Recognizing a Patch of Loops and Short Helices on a High-Potential Iron-Sulfur Protein

A surface of modest nonpolar side chains, interspersed with hydroxyls and exposed peptide backbone, poses a double problem. A partner must cover the hydrocarbon while offering hydrogen bonds to the polar groups it deprives of water. Such a surface lies on the target considered here, high-potential iron-sulfur protein isozyme 2 from Ectothiorhodospira mobilis. Nothing here is measured in the laboratory: structures and outcomes alike are a model's predictions.

The target sequence is: AELERLSEDDATAQALSYTHDASGVTHDSYQEGSRCSNCLLYSNPDAKDWGPCSVFPKHLVAEGGWCTAWVGRG

The starting design, a 72-residue minibinder, is: SSAKEVIKEVVEELGKKAPKPKKTMEILGEEMAEEIEDPEEFLKEAEKAIEEPNPQKAFVIFIEALAKNAKS

Computed backbone of the complex, before any changes:
């Protein structure tokens, strides 16, 4: 089954401060340069625009997004 | 034990070493609890997170255990 794109209004997304665009993030846990595409939990690192994420296993997340679960790939 | 109880216990243990992501783990555990068909298999994988000394790696192991064991 195809996965739907995660909404910023999703209850889990809101609780984890997920946003489609990391450039405006001011959260205390935010690390400069963090985004879904460089997160270890972004399970297809080559996915463009929207990709799978273990934090939101039923949805696709925006490649340039971010949430408090972010973990650096390297 | 039910998946909900197992997840809650795992989150409490992980929160001791990784307090910042504890809220994140609680939220994901709550959302995914009814999707976990085999709490014992989840616990087996999640115990690796409890034994992991690096807090960041422990968090990743926990998230992956949830994702692997969730129905889709």
């Amino acid at each position: 089954a195809e996965l739907e794109r995660l909404s910023e209004d999703d209850a889990t997304a809101q609780a984890l401060s997920y946003t489609h665009d990391a450039s405006g993030v001011t959260h205390d846990s935010y690390q400069e340069g963090s985004r879904c595409s460089n997160c270890l939990l972004y399970s297809n690192p080559d996915a463009k625009d929207w990709g799978p994420c273990s934090v939101f296993p039923k949805h696709l997340v925006a490649e340039g997004g971010w949430c408090t679960a972010w973990v650096g790939r390297g | 034990s039910s998946a909900k109880e197992v997840i809650k216990e795992v989150v409490e243990e992980l929160g001791k070493k990784a307090p910042k992501p504890k809220k994140t783990m609680e939220i994901l555990g709550e959302e995914m609890a009814e999707e976990i068909e085999d709490p014992e298999e989840f616990l087996k994988e999640a115990e690796k997170a409890i034994e992991e000394p690096n807090p960041q790696k422990a968090f990743v192991i926990f998230i992956e255990a949830l994702a692997k064991n969730a129905k889709s």

The binder presents two helices. On helix 2, Thr24, Ile27, Leu28 and Met32 cover the target's Ala69, Ala15, Leu16, Val55 and Pro57, while Glu31 hydrogen-bonds to target Thr12 and Glu35 pairs with target Lys58. On helix 4, Gln56, Phe59, Val60, Ile63 and Ala67 lie across the target's Val71, Ala69, Leu40, Leu41, Val55 and Ser54. Each trial makes one change in the parent sequence, the best binder so far, and is judged against it.

The first trial makes M32R in helix 2, and predicted affinity rises. Methionine rests against the target's Pro57, whereas arginine hydrogen-bonds to the backbone of target Val55. An exposed loop carbonyl plausibly gains more from a long donor than the proline ring gains from nonpolar cover. Arg32 enters the parent sequence.

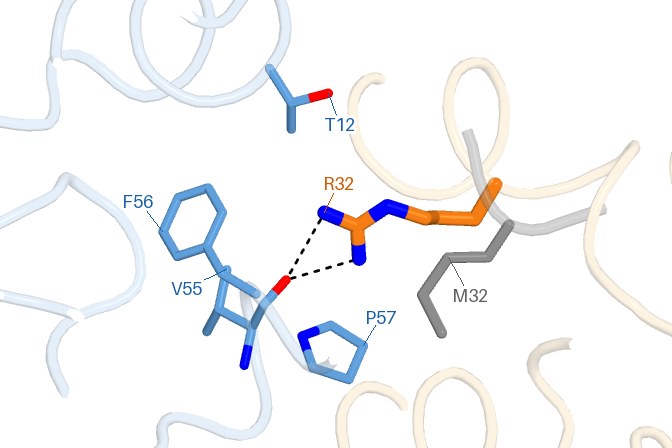
M32R beside target Thr12, Val55, Phe56 and Pro57, with the old side chain gray, the new one orange and the target's residues blue. Each close-up shows one of several predicted models, with close polar atoms joined by dashes; some don't hold up in repeat predictions, and the text doesn't count them.

With V60S, in helix 4, the design ranks worse. Valine touches the target's Leu40, Leu41 and Val71, but serine reaches only Leu40. A small hydroxyl side chain is probably poor cover for this aliphatic cluster, and Val60 stays.

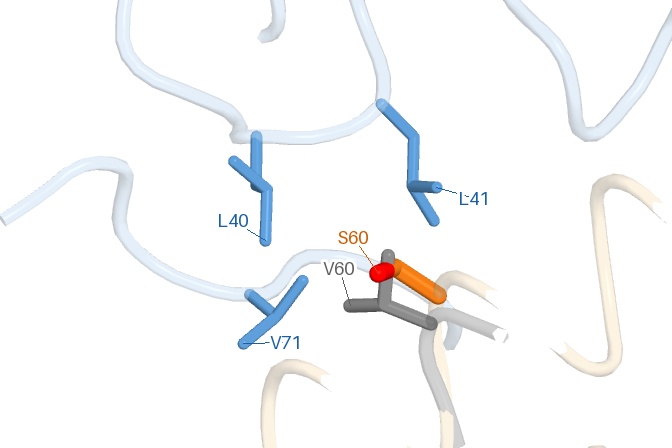
V60S with target Leu40, Leu41 and Val71.

Q56E, a turn earlier in helix 4, leaves computed binding about level. Glutamate lies against target Val71 as glutamine does, which suggests that their shared methylene stem matters more than the charge at its tip. The change is not kept.

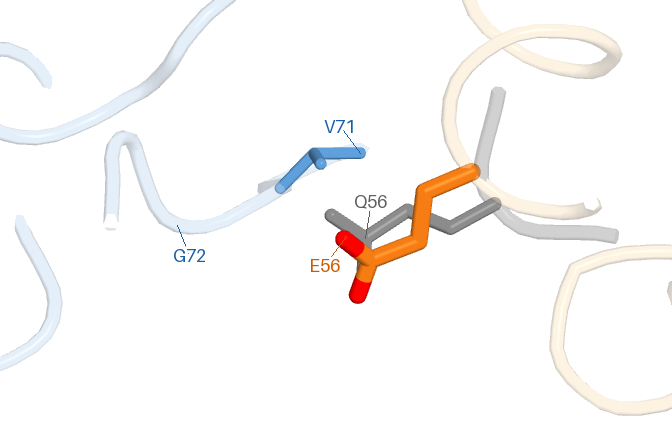
Q56E near target Val71 and Gly72.

A67F, farther along helix 4, makes the design less likely to bind, by the model. Alanine sits against target Pro57; the phenyl ring instead meets target Leu41, Ser54 and Val55, and the binder shifts. Its Arg32 trades the backbone of target Val55 for that of Ser54, and its Leu28 leaves target Leu16. The ring seems to find room only by unseating the binder, so alanine remains.

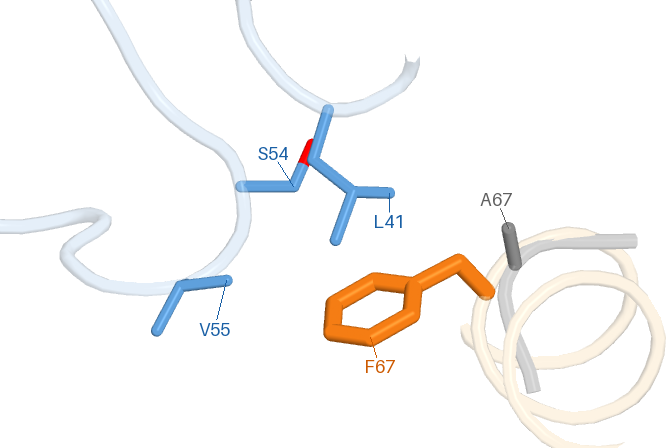
A67F with target Leu41, Ser54 and Val55, the old binder laid onto the new pose.

The next trial makes R32L in helix 2, and predicted affinity falls steeply. Leucine cannot donate arginine's hydrogen bond to the backbone of target Val55. The model no longer places the binder with any certainty, so there are no new contacts to interpret. Arg32 is retained.

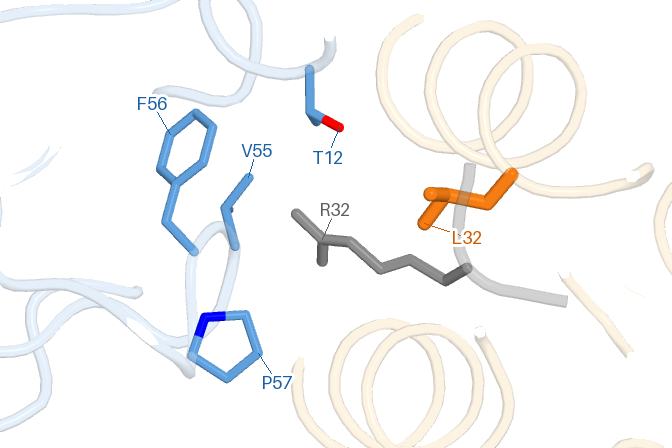
R32L with target Thr12, Val55, Phe56 and Pro57.

P21W, in the loop before helix 2, sends computed binding up. Proline has no consistent contact with the target, while the indole rests on target Val71. Elsewhere, the backbone of binder Lys71 gains a hydrogen bond to target Lys58. Added nonpolar cover may help, as may freeing the loop from proline's constraint. Trp21 joins the parent sequence.

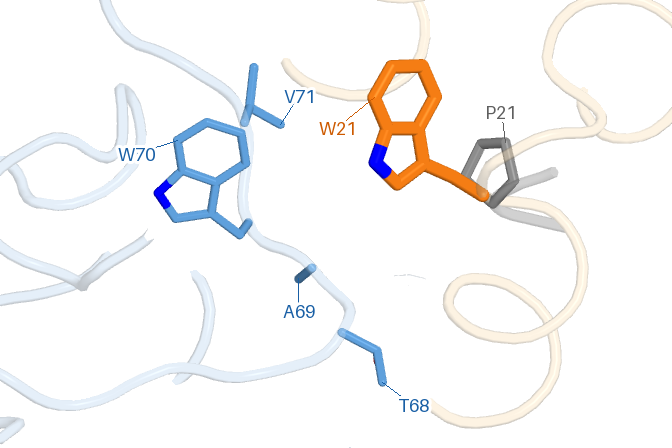
P21W alongside target Thr68, Ala69, Trp70 and Val71.

R32M restores the original residue in this new setting, and the design ranks far worse. Methionine returns to target Pro57, the bond to the backbone of target Val55 disappears, and binder Trp21 loses its hold on target Val71. Taken with leucine, this implies that the position needs a donor. Arginine stays.

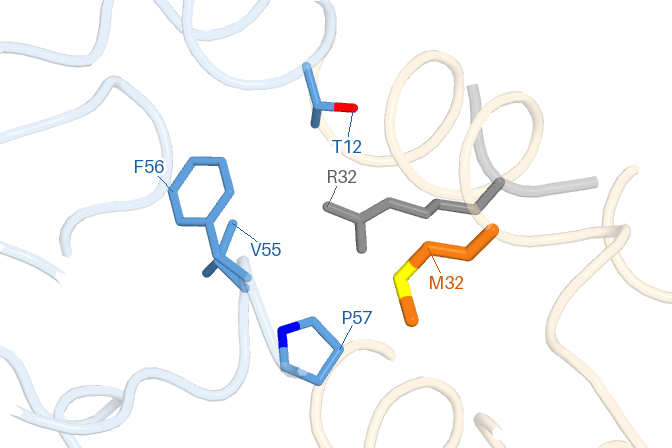
R32M beside target Thr12, Val55, Phe56 and Pro57.

With R32K, predicted affinity falls. Lysine preserves both the positive charge and the hydrogen bond to the backbone of target Val55, so that contact alone does not explain the loss. Arginine's broad, planar guanidinium may meet the loop with better geometry than an ammonium group can. The parent sequence stands.

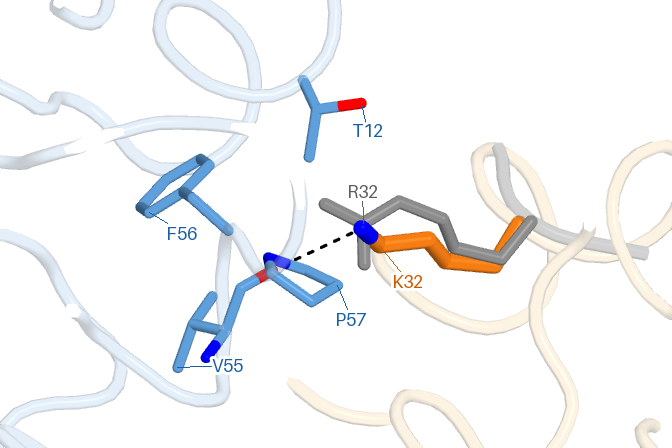
R32K near target Thr12, Val55, Phe56 and Pro57.

W21H, in the binder's loop, ranks about the same. Histidine only grazes target Val71, on which tryptophan rests. Extensive cover of that valine therefore seems dispensable, and the earlier gain may owe something to the removal of proline. Trp21 is carried on.

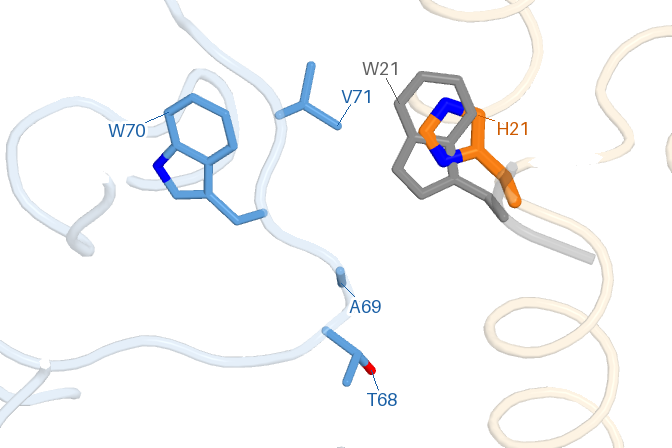
W21H with target Thr68, Ala69, Trp70 and Val71.

Computed binding goes down with T24R, in helix 2. Threonine fits against the target's Leu16 and Ala69 and hydrogen-bonds to both the backbone and side chain of target Thr68. Arginine keeps the backbone bond and reaches out to target Ser29, but gives up the side-chain bond and both nonpolar neighbors. A distant polar contact apparently cannot repay the loss of a compact fit, and the change is dropped.

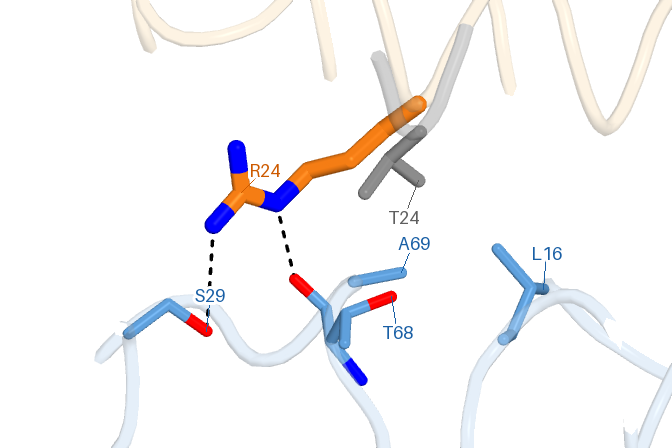
T24R among target Leu16, Ser29, Thr68 and Ala69.

I27F, a turn along helix 2, ranks worse. Isoleucine covers target Ala15 and Leu16, whereas phenylalanine lies on Thr12 and Ala15 of the same target helix. Binder Thr24 and Leu28 also part from target Ala69 and Val55, respectively, suggesting that the ring disturbs its neighbors. Ile27 remains.

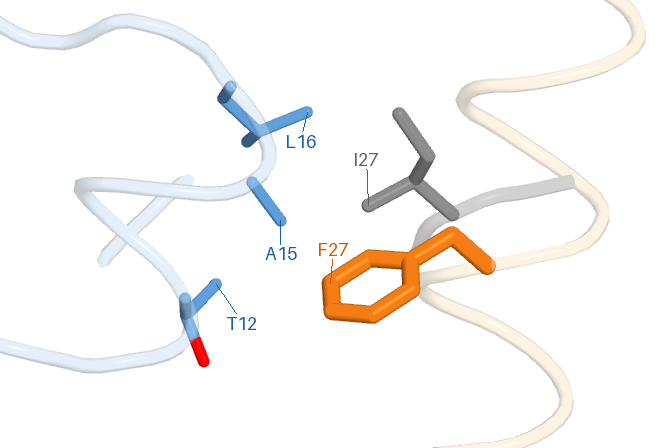
I27F against target Thr12, Ala15 and Leu16.

Q56E comes up again, now with Trp21 present, and predicted affinity is essentially unchanged. Either side chain leans on target Val71, so this edge again appears indifferent to the added charge. Glutamine is kept.

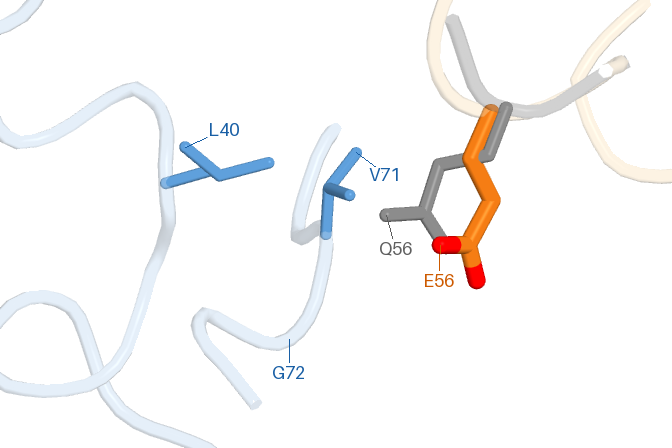
Q56E with target Leu40, Val71 and Gly72.

After E31D, in helix 2, the design is about as likely to bind as before, by the model. Glutamate in the parent sequence lies against target Thr12, and the shorter aspartate hydrogen-bonds to it. The exchange seems an even one and is not adopted.

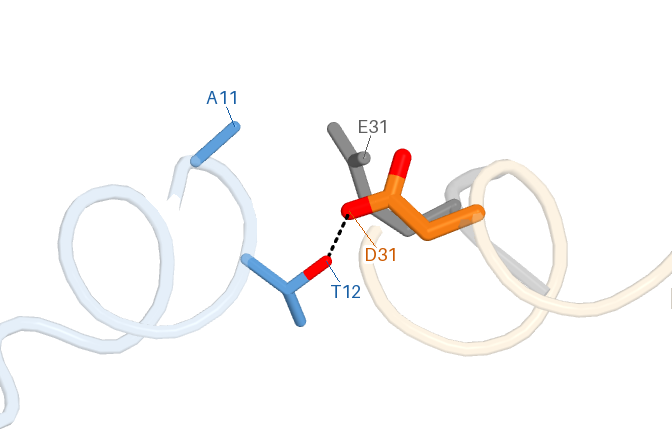
E31D beside target Ala11 and Thr12.

E31K reverses the charge at that position, and computed binding goes up slightly. Lysine rests on target Thr12 just as glutamate does, so the contacts offer no clear cause. The target is acidic overall, and a diffuse electrostatic benefit is possible. Lys31 passes into the parent sequence.

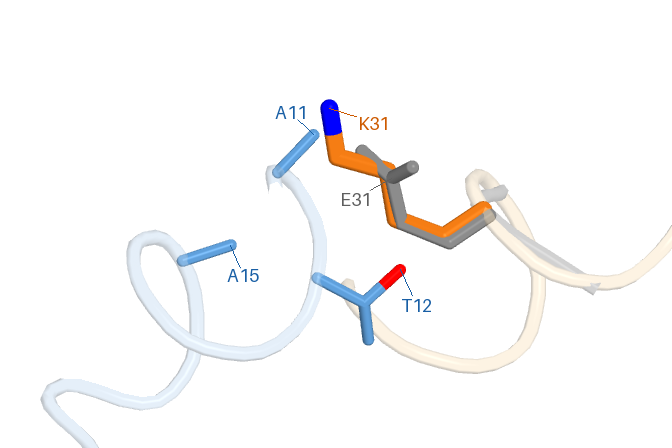
E31K near target Ala11, Thr12 and Ala15.

With T24W, predicted affinity falls. The indole touches the target's Leu16, His27 and Thr68, but threonine's hydrogen bonds to target Thr68 and its contact with target Ala69 vanish. Binder Ile27 also comes away from target Ala15 and Leu16. As with arginine, a large residue seems unable to replace the close fit of threonine, which stays.

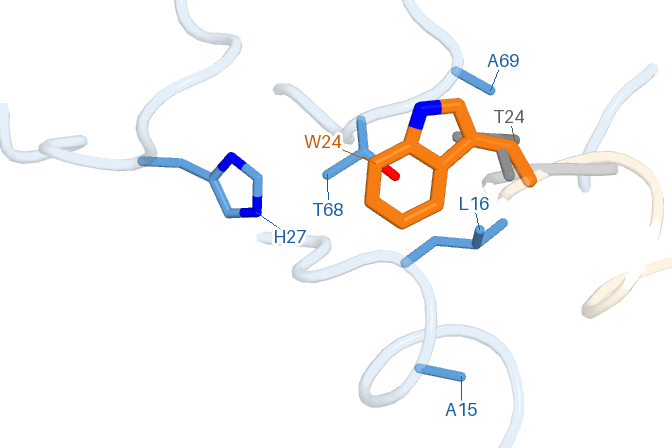
T24W among target Ala15, Leu16, His27, Thr68 and Ala69.

A67L, in helix 4, ranks far worse. Leucine meets target Pro57 as alanine does, yet binder Ile63 loses target Leu41 and Val55, and binder Thr24 loses its bond to the backbone of target Thr68. Together with phenylalanine, this suggests that bulk here disrupts the seating of the helices. Ala67 is retained.

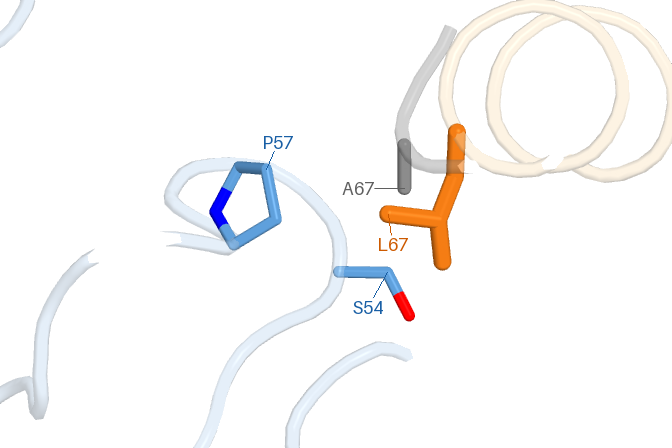
A67L with target Ser54 and Pro57.

F59Y adds a hydroxyl in helix 4, and computed binding goes down. Tyrosine keeps phenylalanine's contacts with target Ala69 and Val71, adds target Leu41 and hydrogen-bonds to the Ala69 backbone. However, binder Thr24 loses its bonds to target Thr68, and binder Trp21 leaves target Val71. Accommodating the hydroxyl may cost more than its bond returns, and the change is set aside.

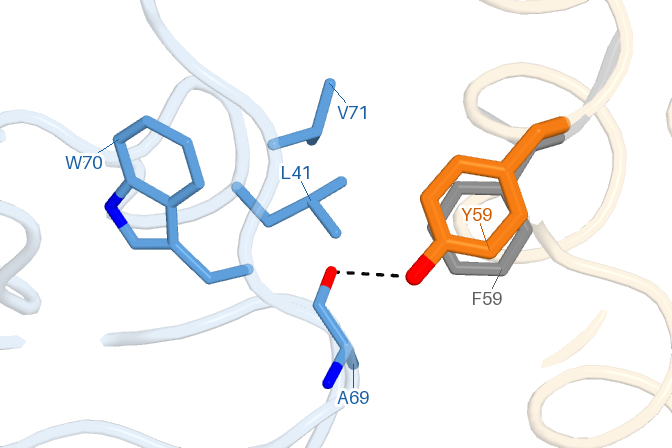
F59Y beside target Leu41, Ala69, Trp70 and Val71.

F59M leaves the design less likely to bind, by the model. Methionine holds target Val71 but loses target Ala69, and binder Leu28 and Glu64 lose their respective contacts with target Leu16 and Ser54. A flexible chain probably spans this patch less well than a flat ring. Phe59 stays.

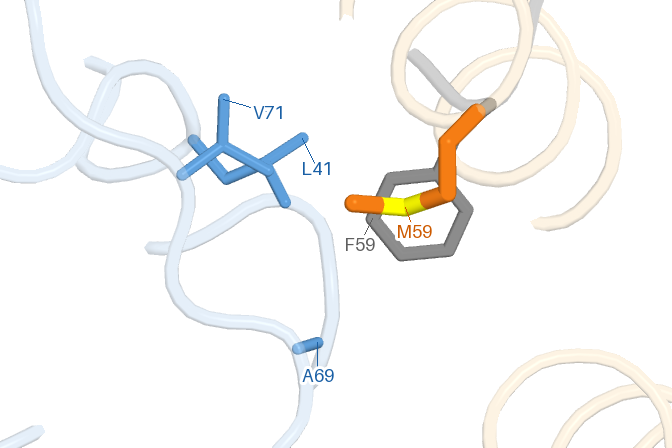
F59M with target Leu41, Ala69 and Val71.

The best design overall carries P21W, E31K and M32R, and it ranks far better than the start, with an interface that the model predicts confidently.

Its sequence is: SSAKEVIKEVVEELGKKAPKWKKTMEILGEKRAEEIEDPEEFLKEAEKAIEEPNPQKAFVIFIEALAKNAKS

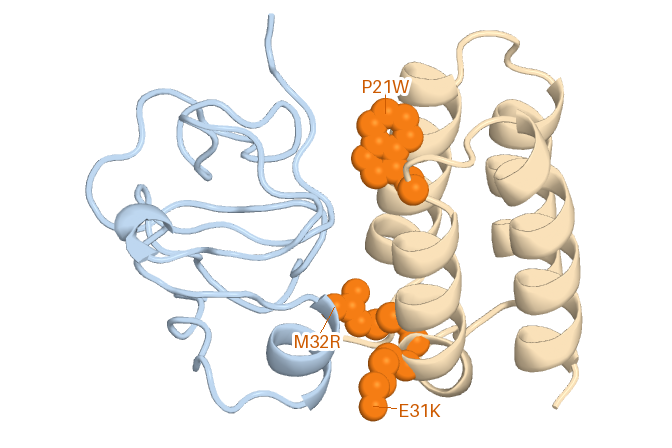
The whole final complex, with the target pale blue, the binder pale orange and the side chains that differ from the start as orange spheres.

For this target, the predictions favor a closely fitted nonpolar face with hydrogen bonds to exposed loop backbone. The clearest preference is for arginine at binder position 32, directed at the backbone of target Val55; lysine serves less well, and leucine or methionine much less. Binder Thr24 supplies a compact polar fit beside target Thr68 and Ala69. The nonpolar face is best served by the binder's branched Ile27 over target Ala15 and Leu16, its plain Phe59 ring over target Ala69 and Val71, its Val60 by target Leu41, and its small Ala67 by target Pro57. Binder Leu28 and Ile63 complete that face and Glu64 bonds to target Ser54, though no trial varies them.

The binder's rim is more permissive. The predictions favor tryptophan or histidine over proline at 21, lean slightly toward lysine at 31, and accept glutamine or glutamate at 56. They disfavor added bulk at 24, 27 and 67, a small polar residue at 60, and tyrosine or methionine at 59. Across these trials, a new contact tends not to raise predicted affinity when it comes at the expense of its neighbors' fit.